Student: What is the starting design, and how does it sit?

Tutor: It is an antibody Fv facing a helix-turn-helix transcriptional regulator from Acinetobacter. All structures and outcomes here are computed, not measured.

Student: The target sequence is: MDIENNDSIGSRLGKERLRFGFTQLELAEKLDLDKQTVYRYENDKRMMKIDDLQKLLGLGFDVIFILSGKNSDSANHLTQRDKDWLALYKQTNVNQREALFTMAQSFASSFPSDIAD

The starting Fv is: VH: QVQLQESGPGLVKPSETLSLTCTVSGYSSFSGYYWGWIRQPPGKGLEWIGSINYLGITFYNPSLKTRVTISVDTSKNQFSLKLSSVTAADTAVYYCARLEISTRYSRKYPSAQFDIWGQGTMVTVSS VL: QSALTQPPSASGSPGQSVTISCTGTSSDIGRYRYVSWYQQHPGKAPKLMIYEDSKRPSGVPDRFSGSKSGNTASLTVSGLQAEDEADYYCSSMAASMRQVFGGGTKLTVL

Tutor: Numbering runs sequentially along each chain. Antibody residues are marked heavy or light; the others are the target's. Heavy CDR-H2 lies against helical Lys30, Lys55, Gly58 and Leu59. CDR-H3 covers Glu16, Arg19, Phe20, Gly60, Asp62 and Phe65, while light CDR-L3 follows Phe20 through Phe22 and reaches Glu26.

Student: What happens with heavy T103Y, light S96I and light M97F?

Tutor: The design ranks far worse, with no reliable pose. Originally, heavy Thr103 in CDR-H3 rests on Gly60, while in CDR-L3 light Ser96 hydrogen-bonds to Gly21 and Glu26 and light Met97 touches Phe20. Larger side chains may crowd these sites.

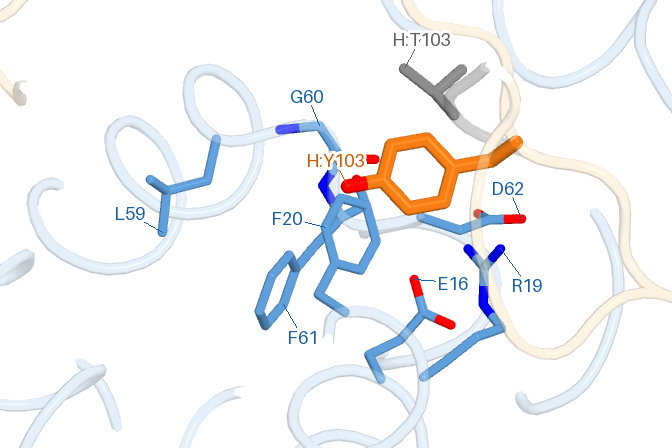
Heavy T103Y overlaid on the earlier pose near Phe20 and Gly60, with the old side chain gray, the new orange and target residues blue. These views use one predicted model apiece and draw its polar contacts as dashes; the text follows the consensus of the predictions, so the two can differ.

Student: And heavy Y54R and Y109W with light A95V?

Tutor: These are predicted to be strongly deleterious, and the pose is again uncertain. Heavy Tyr54 only grazes Gln54 and Gly58, and heavy Tyr109 grazes Leu18 and Arg19. Light Ala95 sits against Gly21, where branched valine might fit poorly.

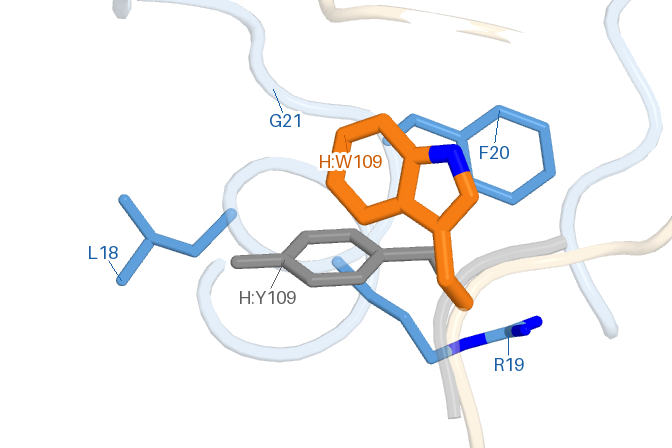
Heavy Y109W overlaid on the earlier pose beside Leu18 and Arg19.

Student: What about heavy Y34L and T103S with light A95P?

Tutor: This ranks better and becomes the baseline. Heavy Ser103 stays against Gly60 and adds a hydrogen bond to its backbone; shedding a methyl may help the hydroxyl approach. Light Pro95 still meets Gly21, perhaps stiffening CDR-L3. In CDR-H1, heavy Leu34 gives up tyrosine's hydrogen bond to Leu59, but light Met97 now reaches that residue. No mutation earns the credit alone.

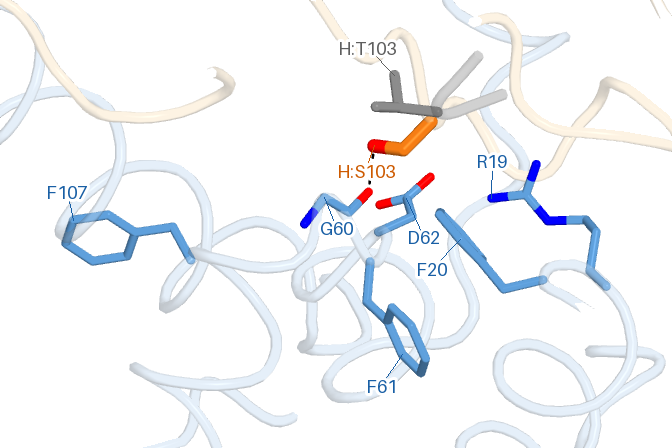
Heavy T103S among Arg19, Phe20 and Gly60.

Student: How do heavy Y54T, T58W and F59Q fare in CDR-H2?

Tutor: Far worse than the baseline is how they rank. The pose moves, and heavy Thr54 is out of contact. Heavy Trp58 keeps the backbone bond to Lys30, but heavy Gln59 merely brushes Lys30, where phenylalanine covered it along with Phe22 and Leu59. A polar amide probably suits this greasy patch poorly.

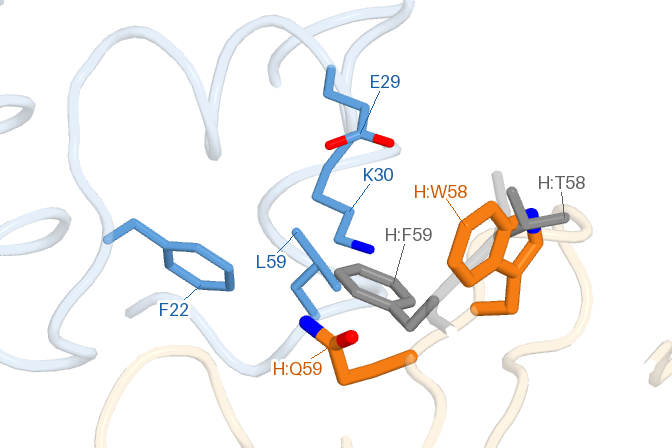
Heavy F59Q and T58W near Phe22, Lys30 and Leu59.

Student: Suppose we take heavy S31G, N53T and Y105R?

Tutor: The step is predicted to be neutral, so the baseline stays. Heavy position 31 has no stable contact either way, and heavy Thr53 loses asparagine's bond to Gly58. Heavy Tyr105 spreads over Lys15, Glu16, Arg19, Asp62 and Phe65, whereas arginine only skims Asp62, Asn71 and Asp73. The contacts don't explain why these losses are tolerated.

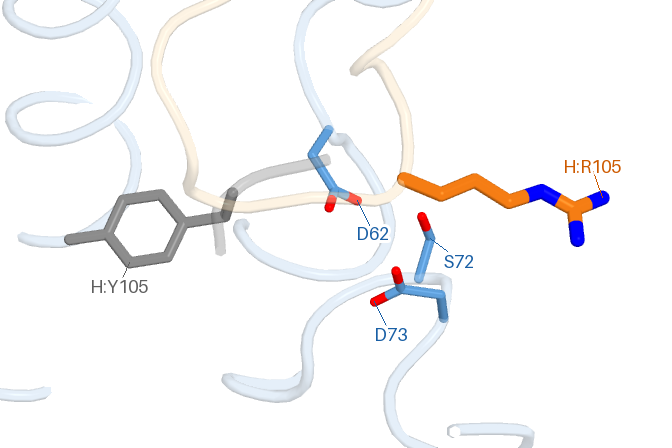
Heavy Y105R near Asp62 and Asp73, with the old binder overlaid on the new pose.

Student: And heavy Y54L, Y109R and P110G?

Tutor: They rank far worse. Heavy Leu54 loses touch with the target. Heavy Arg109 and Gly110 gain backbone bonds to Leu18 and Arg19 respectively, but proline's packing against Arg19 and Phe20 disappears. The Fv shifts, and light Ser96 loses a bond to Gly21. Glycine may leave CDR-H3 too flexible.

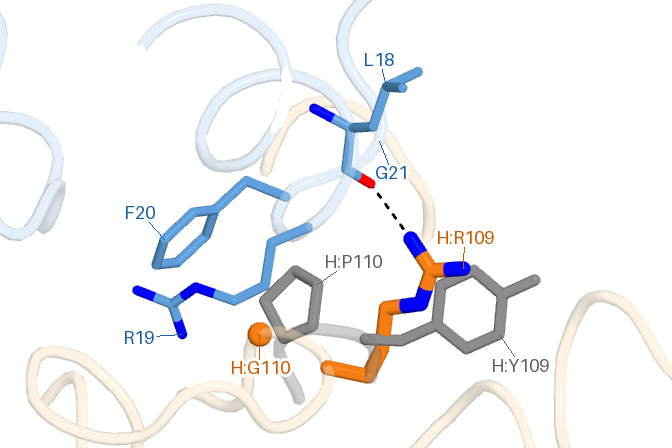
Heavy Y109R and P110G beside Leu18, Arg19 and Phe20.

Student: What do heavy L55P, S103E and R104M do?

Tutor: The prediction is strongly deleterious. In an altered pose, heavy Pro55 abandons leucine's contact with Gln54 and Lys55, heavy Glu103 loses Gly60, and heavy Met104 lacks the backbone bond to Arg19. Glutamate is plausibly too long and charged for serine's niche.

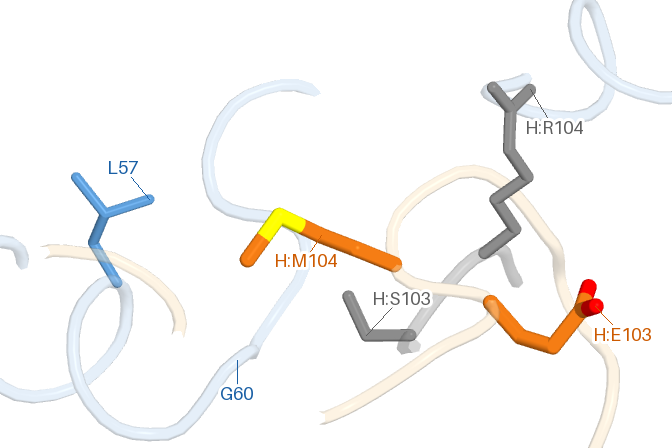
Heavy S103E and R104M near Leu57 and Gly60, with the old binder overlaid on the new pose.

Student: How about heavy S103L and K108H with light S96K?

Tutor: That ranks worse, although light Lys96 forms a salt bridge with Glu26 and keeps its bonds to Phe20 and Gly21. Heavy position 108 only skims Arg19 either way. Heavy Leu103 touches Gly60 but has no hydroxyl to offer, and light Pro95 and Met97 lose contact with Gly21 and Leu59 respectively. Those losses may outweigh the charge pairing.

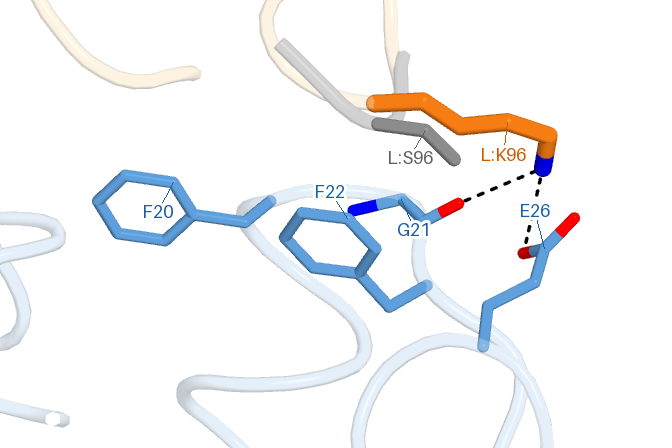
Light S96K beside Phe20, Gly21, Phe22 and Glu26.

Student: What follows from heavy F59L, Y105R and R107L?

Tutor: They are predicted to be beneficial and carry forward as the baseline. Heavy Leu59 retains only Lys30. Heavy Arg105 now salt-bridges Glu16 and lies against Phe65, Asn71 and Arg19, despite the latter's like charge. Heavy Leu107 bonds to Arg19 through its backbone, and heavy Ile101 gains Gly60. Since Y105R also appeared in a neutral step, context seems to matter: removing the charge at heavy 107 may ease repulsion near Arg19.

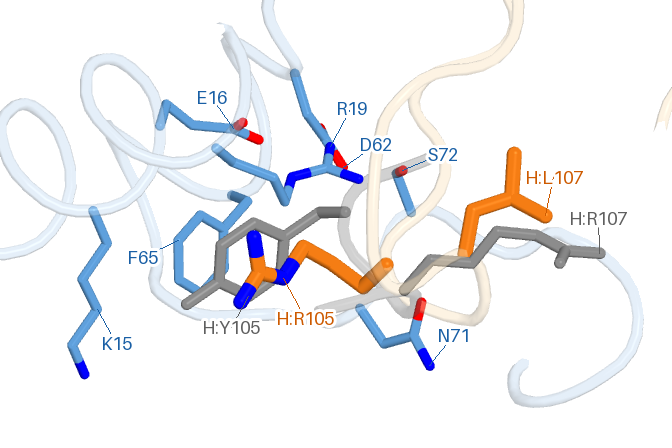
Heavy Y105R and R107L near Glu16, Arg19, Phe65 and Asn71.

Student: And heavy Y33D and R105E with light S96N?

Tutor: This combination ranks far worse. Heavy position 33 stays clear of the target, and light Asn96 keeps most of serine's contacts, losing a bond to Gly21. Heavy Glu105 forfeits the salt bridge and hardly reaches Arg19, possibly repelled by Glu16 and Asp62.

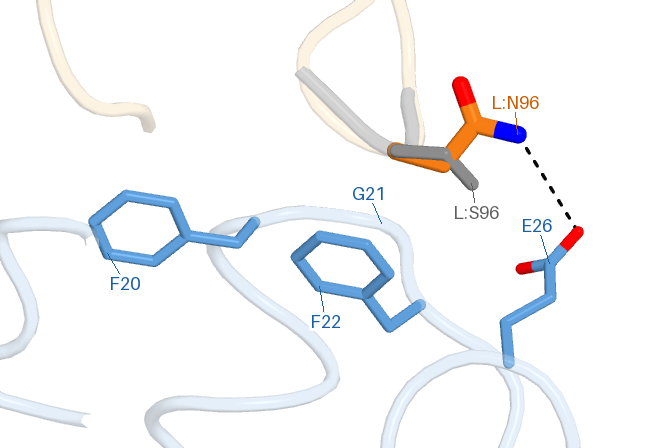
Light S96N alongside Phe20, Gly21, Phe22 and Glu26.

Student: Where do heavy S103I and R105F with light M97W land?

Tutor: They are predicted to be severely deleterious, with no trustworthy pose. Isoleucine lacks heavy Ser103's hydroxyl, and phenylalanine cannot pair with Glu16. Rigid tryptophan may not fit where flexible light Met97 nestles among Phe20, Phe22 and Leu59.

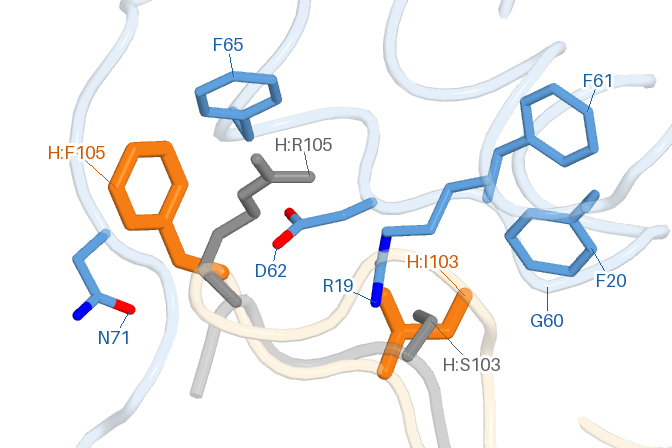
Heavy R105F and S103I overlaid on the earlier pose near Arg19, Gly60 and Phe65.

Student: What of heavy S31I, L55V and R104W?

Tutor: The variant ranks worse. Heavy Ile31 now brushes Leu57, heavy Val55 retains Gln54 and Lys55, and heavy Trp104 keeps the Arg19 bond while adding Leu78. The pose shifts and heavy Ile101 leaves Gly60, but the contacts give no clear cause.

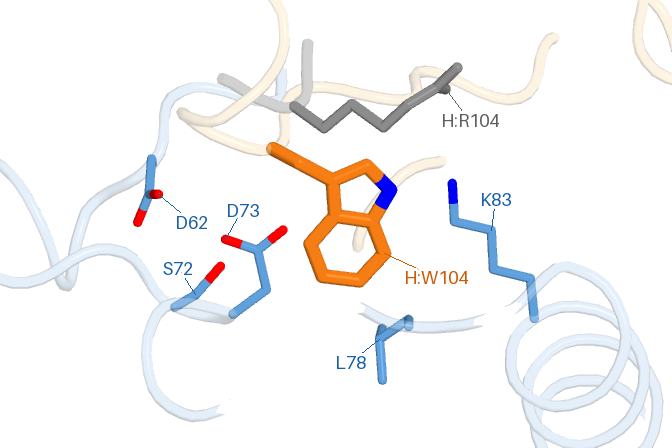
Heavy R104W near Asp73, Leu78 and Lys83.

Student: And heavy S29N and N53T with light S96I?

Tutor: Those are predicted to be deleterious. Heavy position 29 remains off the interface. Heavy Thr53 rests against Gly58 and Leu59 without asparagine's hydrogen bond, though that mutation was tolerated earlier. This points tentatively to light Ile96, which keeps the Phe20 backbone bond but loses those to Gly21 and Glu26.

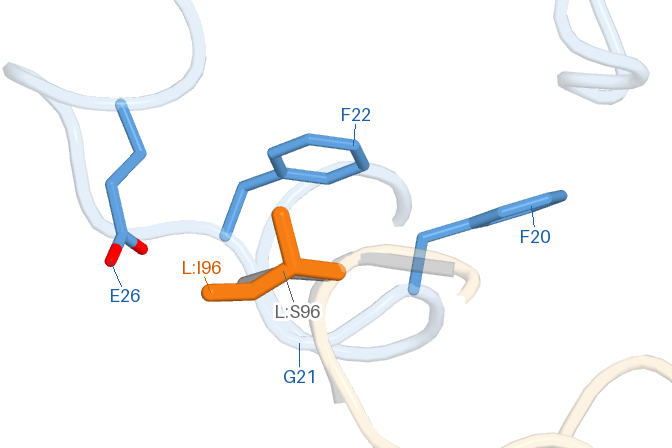
Light S96I next to Gly21, Phe22 and Glu26.

Student: What happens with heavy L59F, S103T and R105Y?

Tutor: Restoring these starting residues ranks far worse. Both aromatics recover their broad contacts, yet the pose moves, the Glu16 salt bridge goes, and heavy Thr103 lacks serine's bonds to Arg19 and Gly60. Well-placed polar contacts appear to matter more here than aromatic coverage.

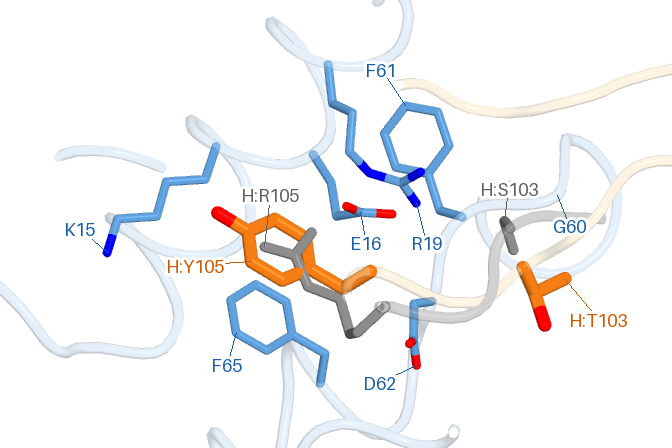
Heavy R105Y and S103T around Glu16, Arg19, Gly60 and Asp62.

Student: How do heavy Y33R and R105Y with light S96N compare?

Tutor: They too are predicted to be strongly deleterious. Heavy Arg33 only grazes Gly58, light Asn96 again drops a Gly21 bond, and heavy Tyr105 trades the salt bridge for wider packing and a backbone bond to Asp62. As the Fv shifts, heavy Ile101 leaves Phe20 and Gly60, suggesting a poorer seat for CDR-H3.

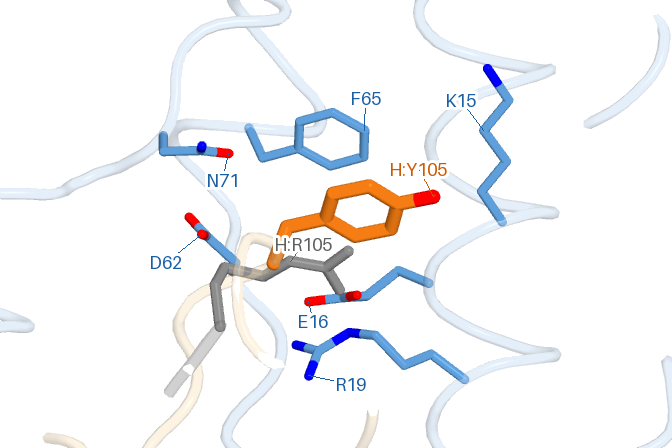
Heavy R105Y among Glu16, Arg19, Asp62 and Phe65.

Student: And heavy L55D, L107D and P110W?

Tutor: The result ranks far worse. Heavy Asp55 scarcely touches Gln54 and Lys55, and heavy Asp107 loses Arg19, so opposite charges alone seem insufficient. Heavy Trp110 bonds to Arg19's backbone but leaves Phe20. The pose changes, pulling heavy Ser103 off both residues.

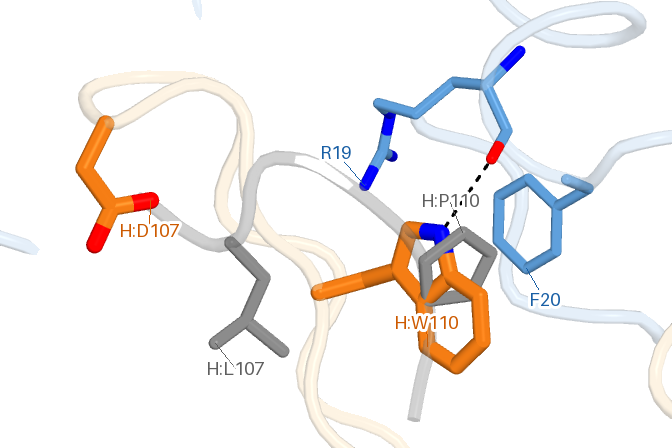
Heavy P110W and L107D beside Arg19 and Phe20.

Student: Which design comes out best overall?

Tutor: The one with heavy Y34L, F59L, T103S, Y105R and R107L plus light A95P. It ranks far better than the start, with a confidently predicted interface.

Its sequence is: VH: QVQLQESGPGLVKPSETLSLTCTVSGYSSFSGYLWGWIRQPPGKGLEWIGSINYLGITLYNPSLKTRVTISVDTSKNQFSLKLSSVTAADTAVYYCARLEISSRRSLKYPSAQFDIWGQGTMVTVSS VL: QSALTQPPSASGSPGQSVTISCTGTSSDIGRYRYVSWYQQHPGKAPKLMIYEDSKRPSGVPDRFSGSKSGNTASLTVSGLQAEDEADYYCSSMAPSMRQVFGGGTKLTVL

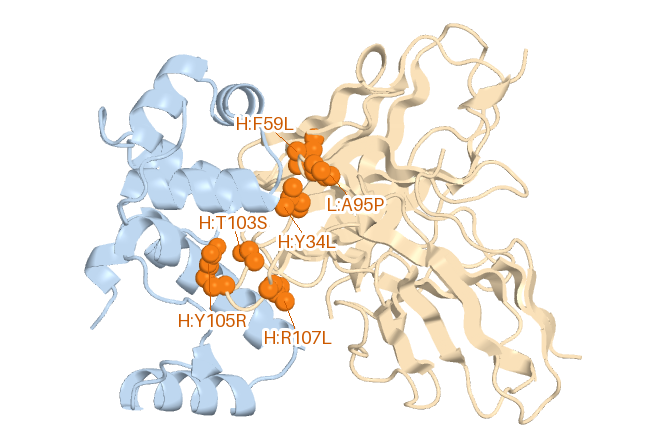
The final complex, with the target pale blue, the binder pale orange and side chains differing from the start as orange spheres.

Student: So what does this target want from a binder?

Tutor: The predictions favor close backbone contact around Arg19 through Gly21 and Gly60. That means small hydroxyl side chains at heavy 103 and light 96, the latter also reaching Glu26, and arginine at heavy 105 for Glu16, alongside uncharged heavy Leu107. Heavy Ile101, heavy Pro110 and light Met97 supply nonpolar cover for Phe20, and light Pro95 meets Gly21. In CDR-H2, heavy Asn53 bonds to Gly58, while aliphatic residues at heavy 55, 57 and 59 lie along Lys55 and Lys30.

The predictions disfavor enlarging either serine, replacing heavy Pro110, putting acids at heavy 55, 105 or 107, and adding aromatic bulk at light 97. Every step combines mutations, so each preference remains an inference.